Target, a DUF86 domain-containing protein from Gammaproteobacteria: MDRFGDNYQESILEHVKQCLEELEELQAISTSRTWTRLEYRAAERLLHILIEAAIGYAKQRVKKTAVAIPSDAYQAFEKLVDLNILNAQELVTWKKIIGLRNVLVHDYLNLNRELIKSIIDKQDYKVIADFFAKA

Starting minibinder: MSKISKLIKEAMNASLETGFAAFKKLIKYIKENLDTIDISKISSEERAQLAQLRYQYYDELSPEDYKFLRDFQVRLENQ

Predicted structure:
Amino acid sequence: MDRFGDNYQESILEHVKQCLEELEELQAISTSRTWTRLEYRAAERLLHILIEAAIGYAKQRVKKTAVAIPSDAYQAFEKLVDLNILNAQELVTWKKIIGLRNVLVHDYLNLNRELIKSIIDKQDYKVIADFFAKA
Amino acid sequence: MSKISKLIKEAMNASLETGFAAFKKLIKYIKENLDTIDISKISSEERAQLAQLRYQYYDELSPEDYKFLRDFQVRLENQ
Repeated sequence: MDRFGDNYQESILEHVKQCLEELEELQAISTSRTWTRLEYRAAERLLHILIEAAIGYAKQRVKKTAVAIPSDAYQAFEKLVDLNILNAQELVTWKKIIGLRNVLVHDYLNLNRELIKSIIDKQDYKVIADFFAKA
Repeated sequence: MSKISKLIKEAMNASLETGFAAFKKLIKYIKENLDTIDISKISSEERAQLAQLRYQYYDELSPEDYKFLRDFQVRLENQ
């Protein structure tokens, strides 16, 4: 069952589980009241952690096929389509996710709170959870 | 529906192959109509979508177009 065969994968999956539980809590809060500023910052941080974990996981899966290691995040997901692990529609979704990550890395002062809240309210982060469930 | 709302929707719903072209049409429209667009009619959801499009196409946008769109976003947020 363990395709990566060590503590690194187990550590990532436990971290991802914790992030998902906290995002669920933030979504539940959002149904009853407006988030505080600290809760918005938590949402941003949790999404960033999940996205980085997903990128790392994608790169590890590509690396195992002895194909050249992807130099950027989007290329990793393109390779997964070539490998029939993702389909074209899922790649559209990952383009959007990688876009958010690019801003978190390159333009962090301009994060859009309306977009962050929409992602949590609509549970769009579940695409990331589903990606980790693909064994 | 306003022209800008239609162009936002088209860009958001476009395929990977046509998406940047659809977004470029939106950018051109904003540039050509900057002084006439009624920014008070652009919804909170549309503001989020404009941010998503700028983020999604970070690598395809020229630095100039990226900055133009970011400045436009600031105008939307300052009303």

Every structure and every effect on binding described here comes from computation, not experiment.

## Y66I

Problem: Can isoleucine replace the binder's Tyr66 in helix 4?

Solution: Y66I is predicted to diminish binding, so the starting design remains the baseline. Tyr66 rests against target Asp107 and hydrogen-bonds to it. Isoleucine's side chain cannot make that bond, which may explain why the mutant cannot be placed reliably.

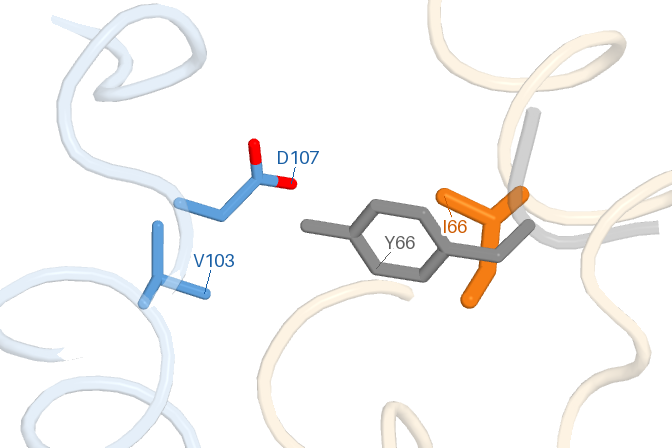
Y66I near Val103 and Asp107, with the old side chain gray, the new one orange and target residues blue. Dashes in these pictures mark polar contacts in a single prediction; the text follows the consensus of the predictions, so the two can differ.

## Q52W

Problem: What does a large aromatic residue do at position 52 in helix 3?

Solution: Q52W is predicted to boost binding greatly and becomes the baseline. Gln52 touches target Lys96 and Leu115 and hydrogen-bonds to the Lys96 backbone. Tryptophan gives up the bond but keeps both neighbors and adds Leu100 and Ile119, so covering this hydrophobic patch probably drives the gain. Elsewhere, binder Tyr58 reaches target Val103, while binder Leu16 leaves target Lys95.

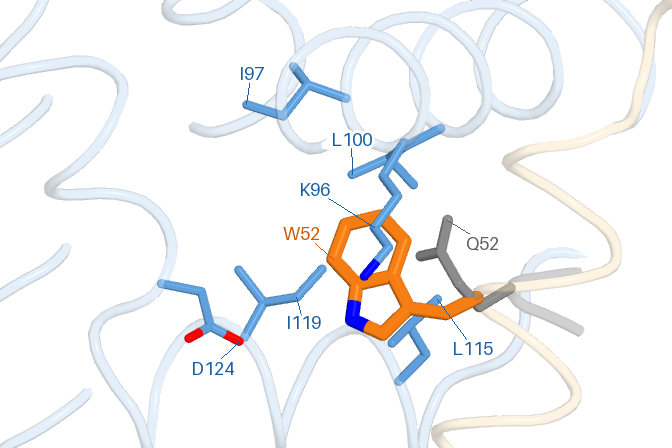
Q52W with target Lys96, Leu100, Leu115 and Ile119.

## R54Y

Problem: Can tyrosine stand in for Arg54 in helix 3?

Solution: R54Y is predicted to diminish binding sharply and is dropped. Arg54 has no lasting contact with the target, yet the mutant has no dependable binding position. The contacts do not explain this loss.

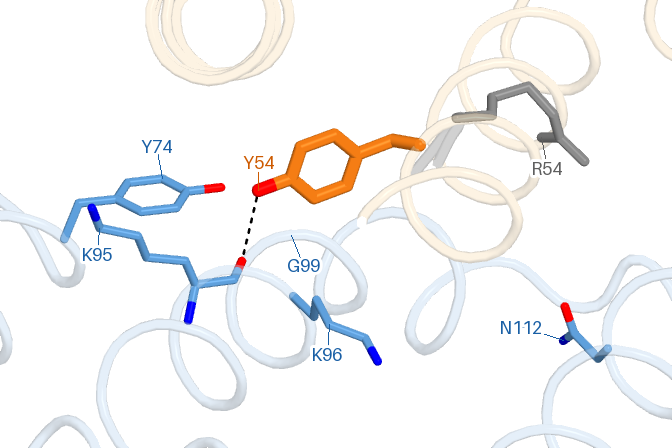
R54Y near target Tyr74, Gly99 and Asn112.

## E60I

Problem: What if Glu60 in helix 3 becomes hydrophobic?

Solution: With E60I, predicted binding diminishes steeply, and the baseline stands. Glu60 forms a salt bridge with target Lys95. Isoleucine offers the lysine no opposite charge, a likely reason the modelled complex becomes uncertain.

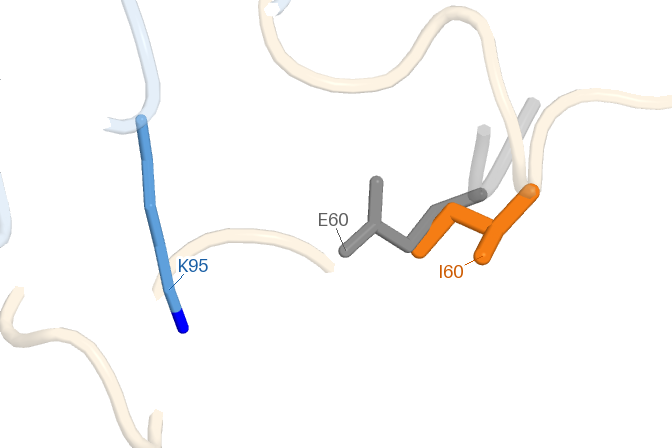
E60I beside target Lys95.

## E45K

Problem: How does reversing the charge at position 45 in helix 3 play out?

Solution: E45K is predicted to diminish binding and is set aside. In the baseline, Glu45 pairs with target Lys122, whereas Lys45 finds no consistent partner. Trading attraction for possible repulsion plausibly accounts for the cost.

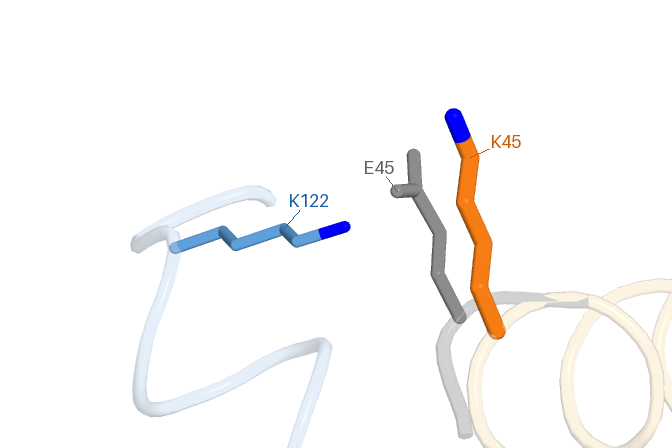
E45K beside target Lys122.

## D59T

Problem: Does it matter whether helix 3 has aspartate or threonine at position 59?

Solution: D59T leaves predicted binding about level and is not adopted. Either residue only grazes target Asn102, so the charge seems to contribute little.

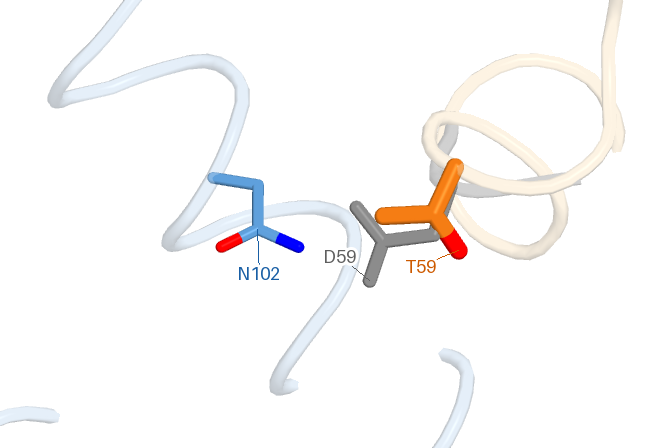
D59T beside target Asn102.

## W52D

Problem: How does a small acidic residue compare with Trp52?

Solution: W52D is predicted to diminish binding severely, so tryptophan stays. Its rings cover target Lys96, Leu100, Leu115 and Ile119, while the mutant has no trustworthy placement. Aspartate is probably too short for this patch, and burying a charge among nonpolar side chains is costly.

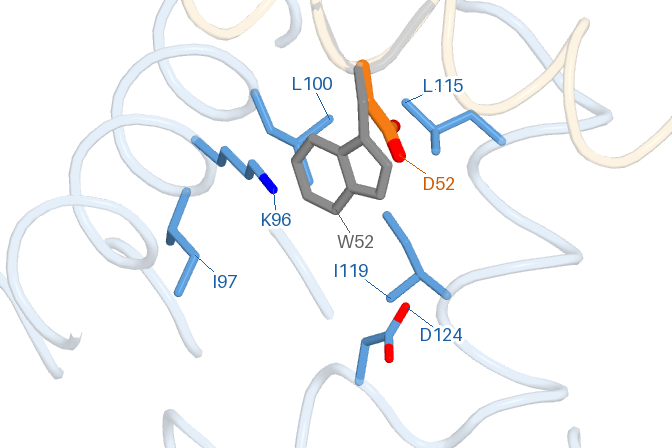
W52D laid onto the earlier design's pose, with target Lys96, Leu100, Leu115 and Ile119.

## Q56K

Problem: What follows from a positive charge at position 56 in helix 3?

Solution: Q56K is predicted to diminish binding heavily and is discarded. Neutral Gln56 lies against target Lys95 and Lys96. A third lysine would likely repel both, and the mutant settles into no convincing arrangement.

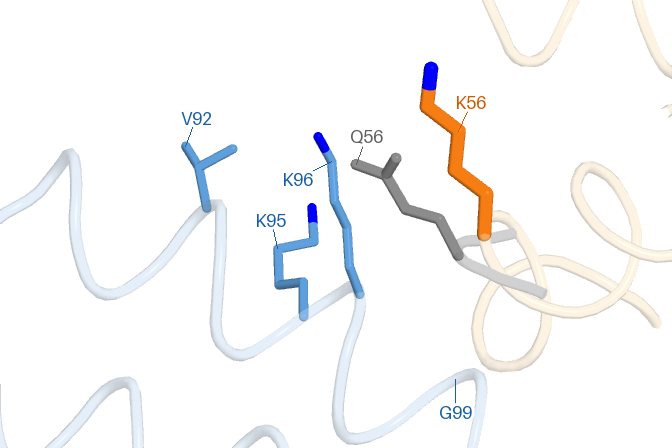
Q56K near target Lys95 and Lys96.

## Q73M

Problem: How does methionine fare in place of Gln73 in helix 4?

Solution: Q73M is predicted to diminish binding, and the baseline holds. Both residues merely brush target Asn112. Binder Glu77 is no longer close to the like-charged target Glu114, which ought to help, so the contacts leave the decline unexplained.

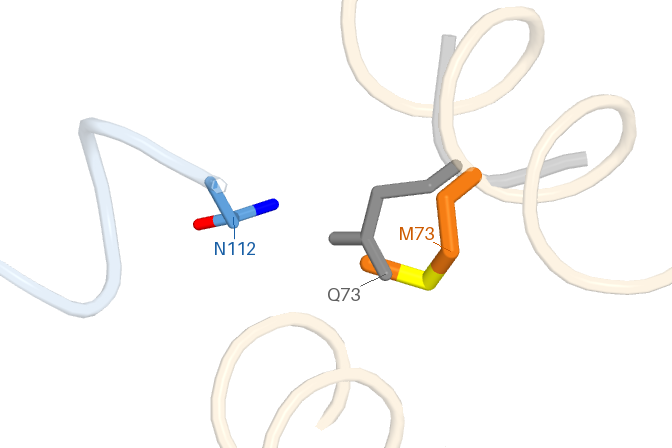
Q73M beside target Asn112.

## Q73F

Problem: And what about an aromatic ring at position 73?

Solution: Q73F is also predicted to diminish binding and is not kept. Contact with target Asn112 stays marginal. The Glu77 charge conflict again disappears, and binder Arg54 gains a hydrogen bond to the backbone of target Asn110, without a net benefit. Both mutants suggest that this site prefers a polar residue.

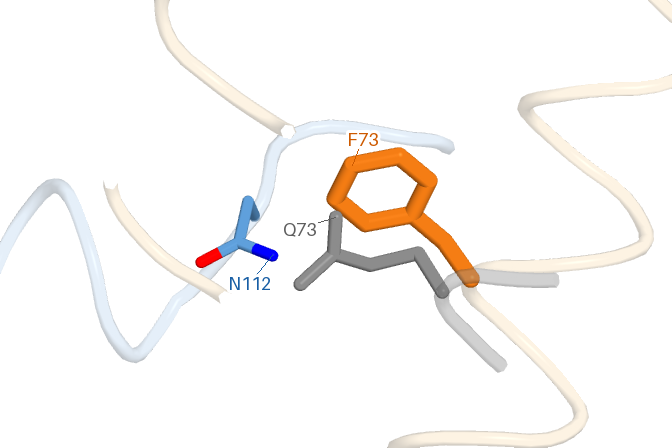
Q73F beside target Asn112.

## Y57T

Problem: Can threonine take over from Tyr57 in helix 3?

Solution: Predicted binding diminishes greatly with Y57T, so tyrosine remains. Tyr57 leans on target Lys95, whose long side chain suits a flat ring. Threonine retains a hydroxyl but probably lacks the reach, and the mutant's placement is doubtful.

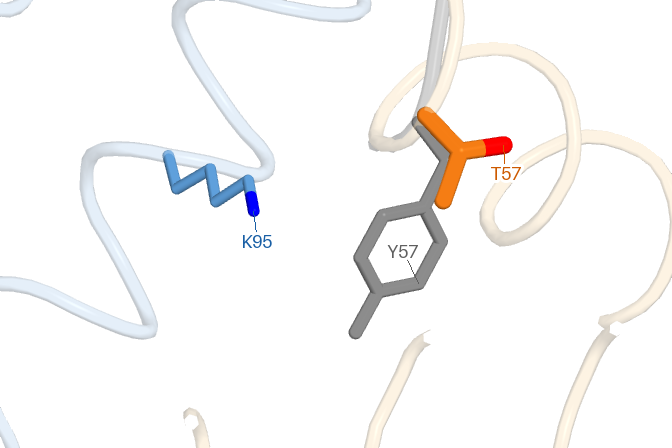
Y57T beside target Lys95.

## Q56E

Problem: What does a negative charge do at position 56?

Solution: Q56E is predicted to diminish binding, though less than Q56K, and is dropped. Glutamate keeps glutamine's contacts with target Lys95 and Lys96 and adds a salt bridge to Lys96, but binder Tyr58 loses target Val103. The bridge may not repay the cost of drawing a charge out of water; of the three residues, neutral glutamine fares best.

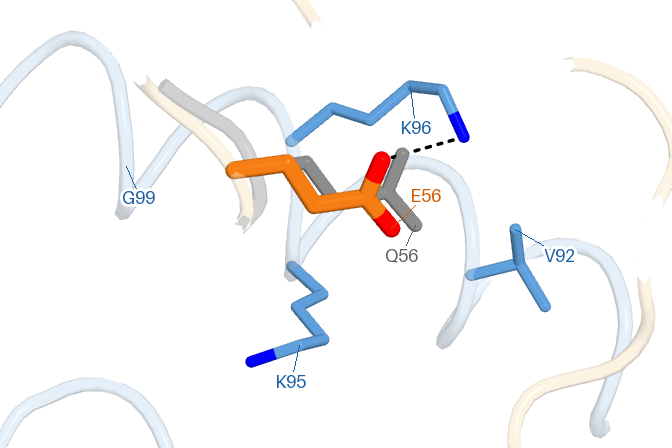
Q56E near target Lys95 and Lys96.

## M12D

Problem: What happens when Met12 in helix 1 becomes aspartate?

Solution: M12D is predicted to boost binding and joins Q52W in the baseline. Methionine hardly reaches target Lys96, whereas aspartate forms a salt bridge with it. This pairing apparently outweighs a lost contact between binder Ala51 and target Asn112. Unlike Q56E, it adds the charge at a position that had little role at the interface.

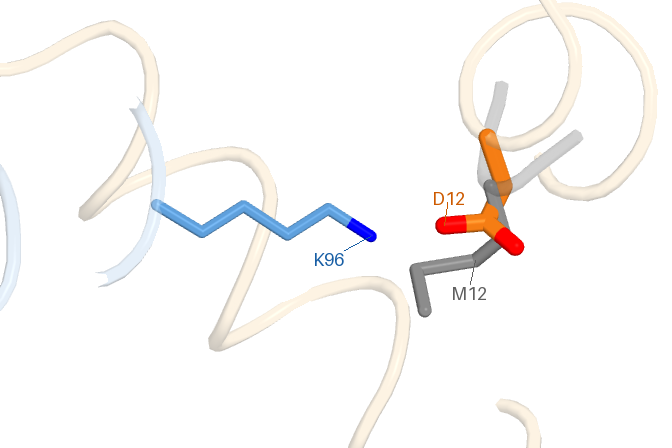
M12D beside target Lys96.

## R70K

Problem: Is lysine interchangeable with Arg70 in helix 4?

Solution: R70K is predicted to diminish binding sharply, so arginine stays. Both residues form a salt bridge with target Asp107 and touch Asn110. However, binder Tyr66 loses its close fit against Asp107, even as binder Tyr55 gains target Gly99. Arginine's broad, flat tip may organize this cluster better, though the contacts hardly account for so large a drop.

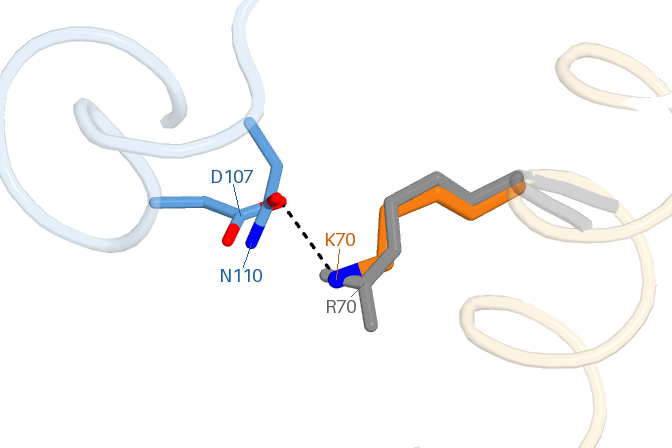
R70K with target Asp107 and Asn110.

## E77W

Problem: How does tryptophan do in place of Glu77 in helix 4?

Solution: E77W is predicted to diminish binding and is set aside. Glu77 hydrogen-bonds to target Asn112 but sits against the like-charged Glu114. Tryptophan touches both and removes the repulsion, yet forfeits the bond. Binder Tyr55 gains target Gly99 but loses its hydrogen bond to the Asn112 backbone, and binder Asp59 loses one to target Asn102. Together, these losses probably outweigh the relief.

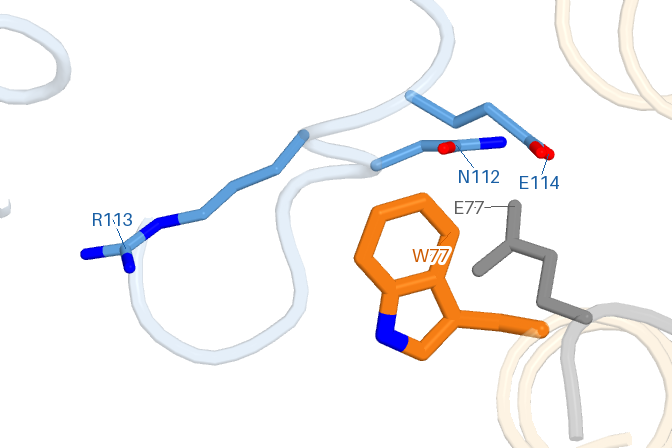
E77W with target Asn112 and Glu114.

## A48G

Problem: What comes of removing the methyl group of Ala48 in helix 3?

Solution: A48G makes essentially no difference to predicted binding, and alanine is retained. Both residues only skim target Leu115, suggesting that the methyl adds little.

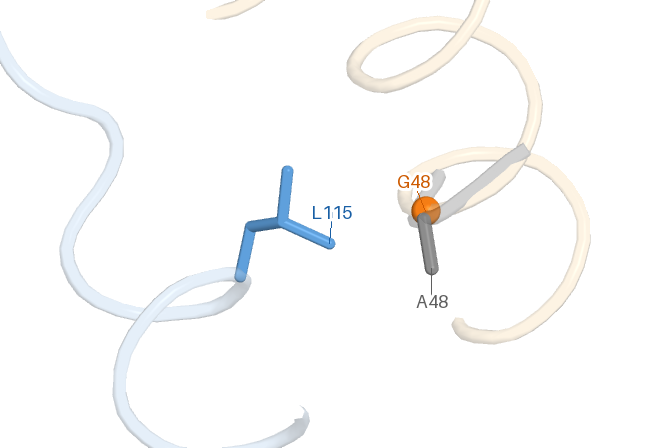
A48G beside target Leu115.

## E77Q

Problem: What if Glu77 becomes its neutral amide counterpart?

Solution: E77Q is predicted to boost binding and enters the baseline. Glutamine preserves the hydrogen bond to target Asn112 and the contact with Glu114 while ending the charge conflict. Comparison with E77W suggests that neutralizing this position pays when the shape and hydrogen bonding survive.

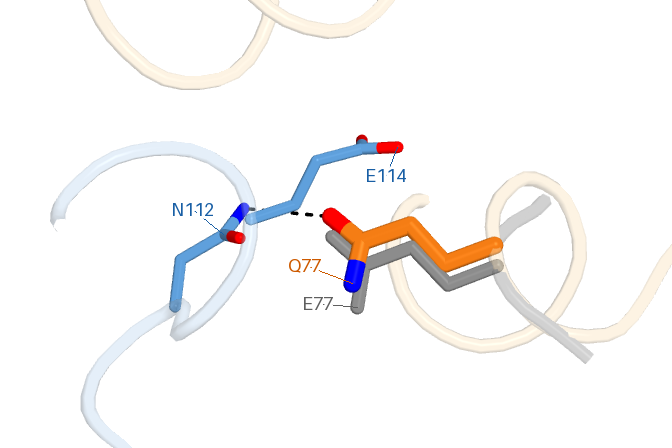
E77Q with target Asn112 and Glu114.

## Y57A

Problem: Can alanine serve at position 57?

Solution: Y57A is predicted to diminish binding strongly, and the baseline is unchanged. Without the ring that meets target Lys95, the modelled complex is unreliable. As with threonine, a small side chain seems unable to supply the needed surface.

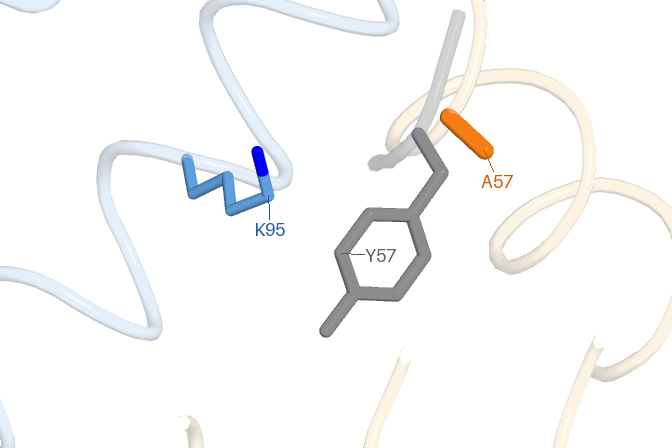
Y57A beside target Lys95.

## Y58N

Problem: What is the effect of swapping Tyr58 in helix 3 for asparagine?

Solution: Y58N is predicted to diminish binding greatly and is not kept. Tyr58 spans target Asn102, Val103 and His106, while asparagine holds none steadily. Binder Tyr66 and Arg70 also lose target Asp107. Binder Glu45, Arg47 and Ala48 gain contacts with target Lys122, Glu114 and Leu115, respectively, suggesting that the binder tilts once this support is gone.

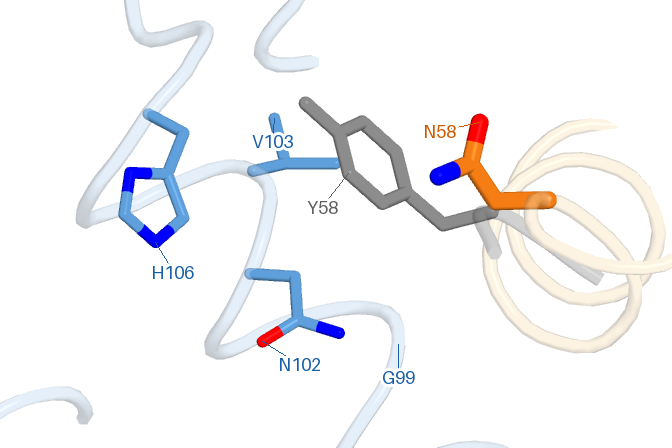
Y58N with target Asn102, Val103 and His106.

## What the predictions favor

The best design overall, M12D/Q52W/E77Q, has a confidently modelled interface and is predicted to bind far better than the start.

Final sequence: MSKISKLIKEADNASLETGFAAFKKLIKYIKENLDTIDISKISSEERAQLAWLRYQYYDELSPEDYKFLRDFQVRLQNQ

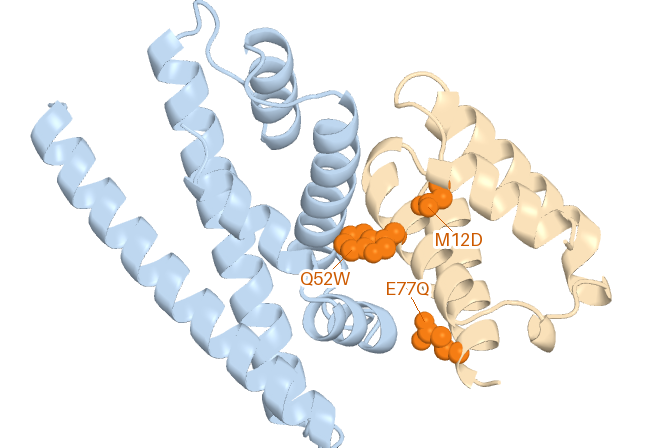
The final complex, with the target pale blue, the binder pale orange and the changed side chains as orange spheres.

The predictions favor an aromatic core on binder helix 3. Trp52 covers the target's Leu100, Leu115 and Ile119 patch, Tyr57 meets Lys95, and Tyr58 spans Asn102, Val103 and His106. Binder Tyr55 and Leu16, never varied, add hydrophobic contacts.

Around that core, they favor precisely placed polar groups: acidic Asp12 and Glu60 for target Lys96 and Lys95, Tyr66 and Arg70 for target Asp107, and neutral Gln56 beside the two lysines. Near target Glu114, binder Arg47 supplies an opposite charge, while Gln77 bonds to target Asn112 without repulsion.

Positions 48 and 59 tolerate the modest changes tried. The predictions argue against shrinking the aromatic residues, charging position 56, putting lysine at 45 or 70, and placing hydrophobic or aromatic side chains at 54, 60, 73 or 77.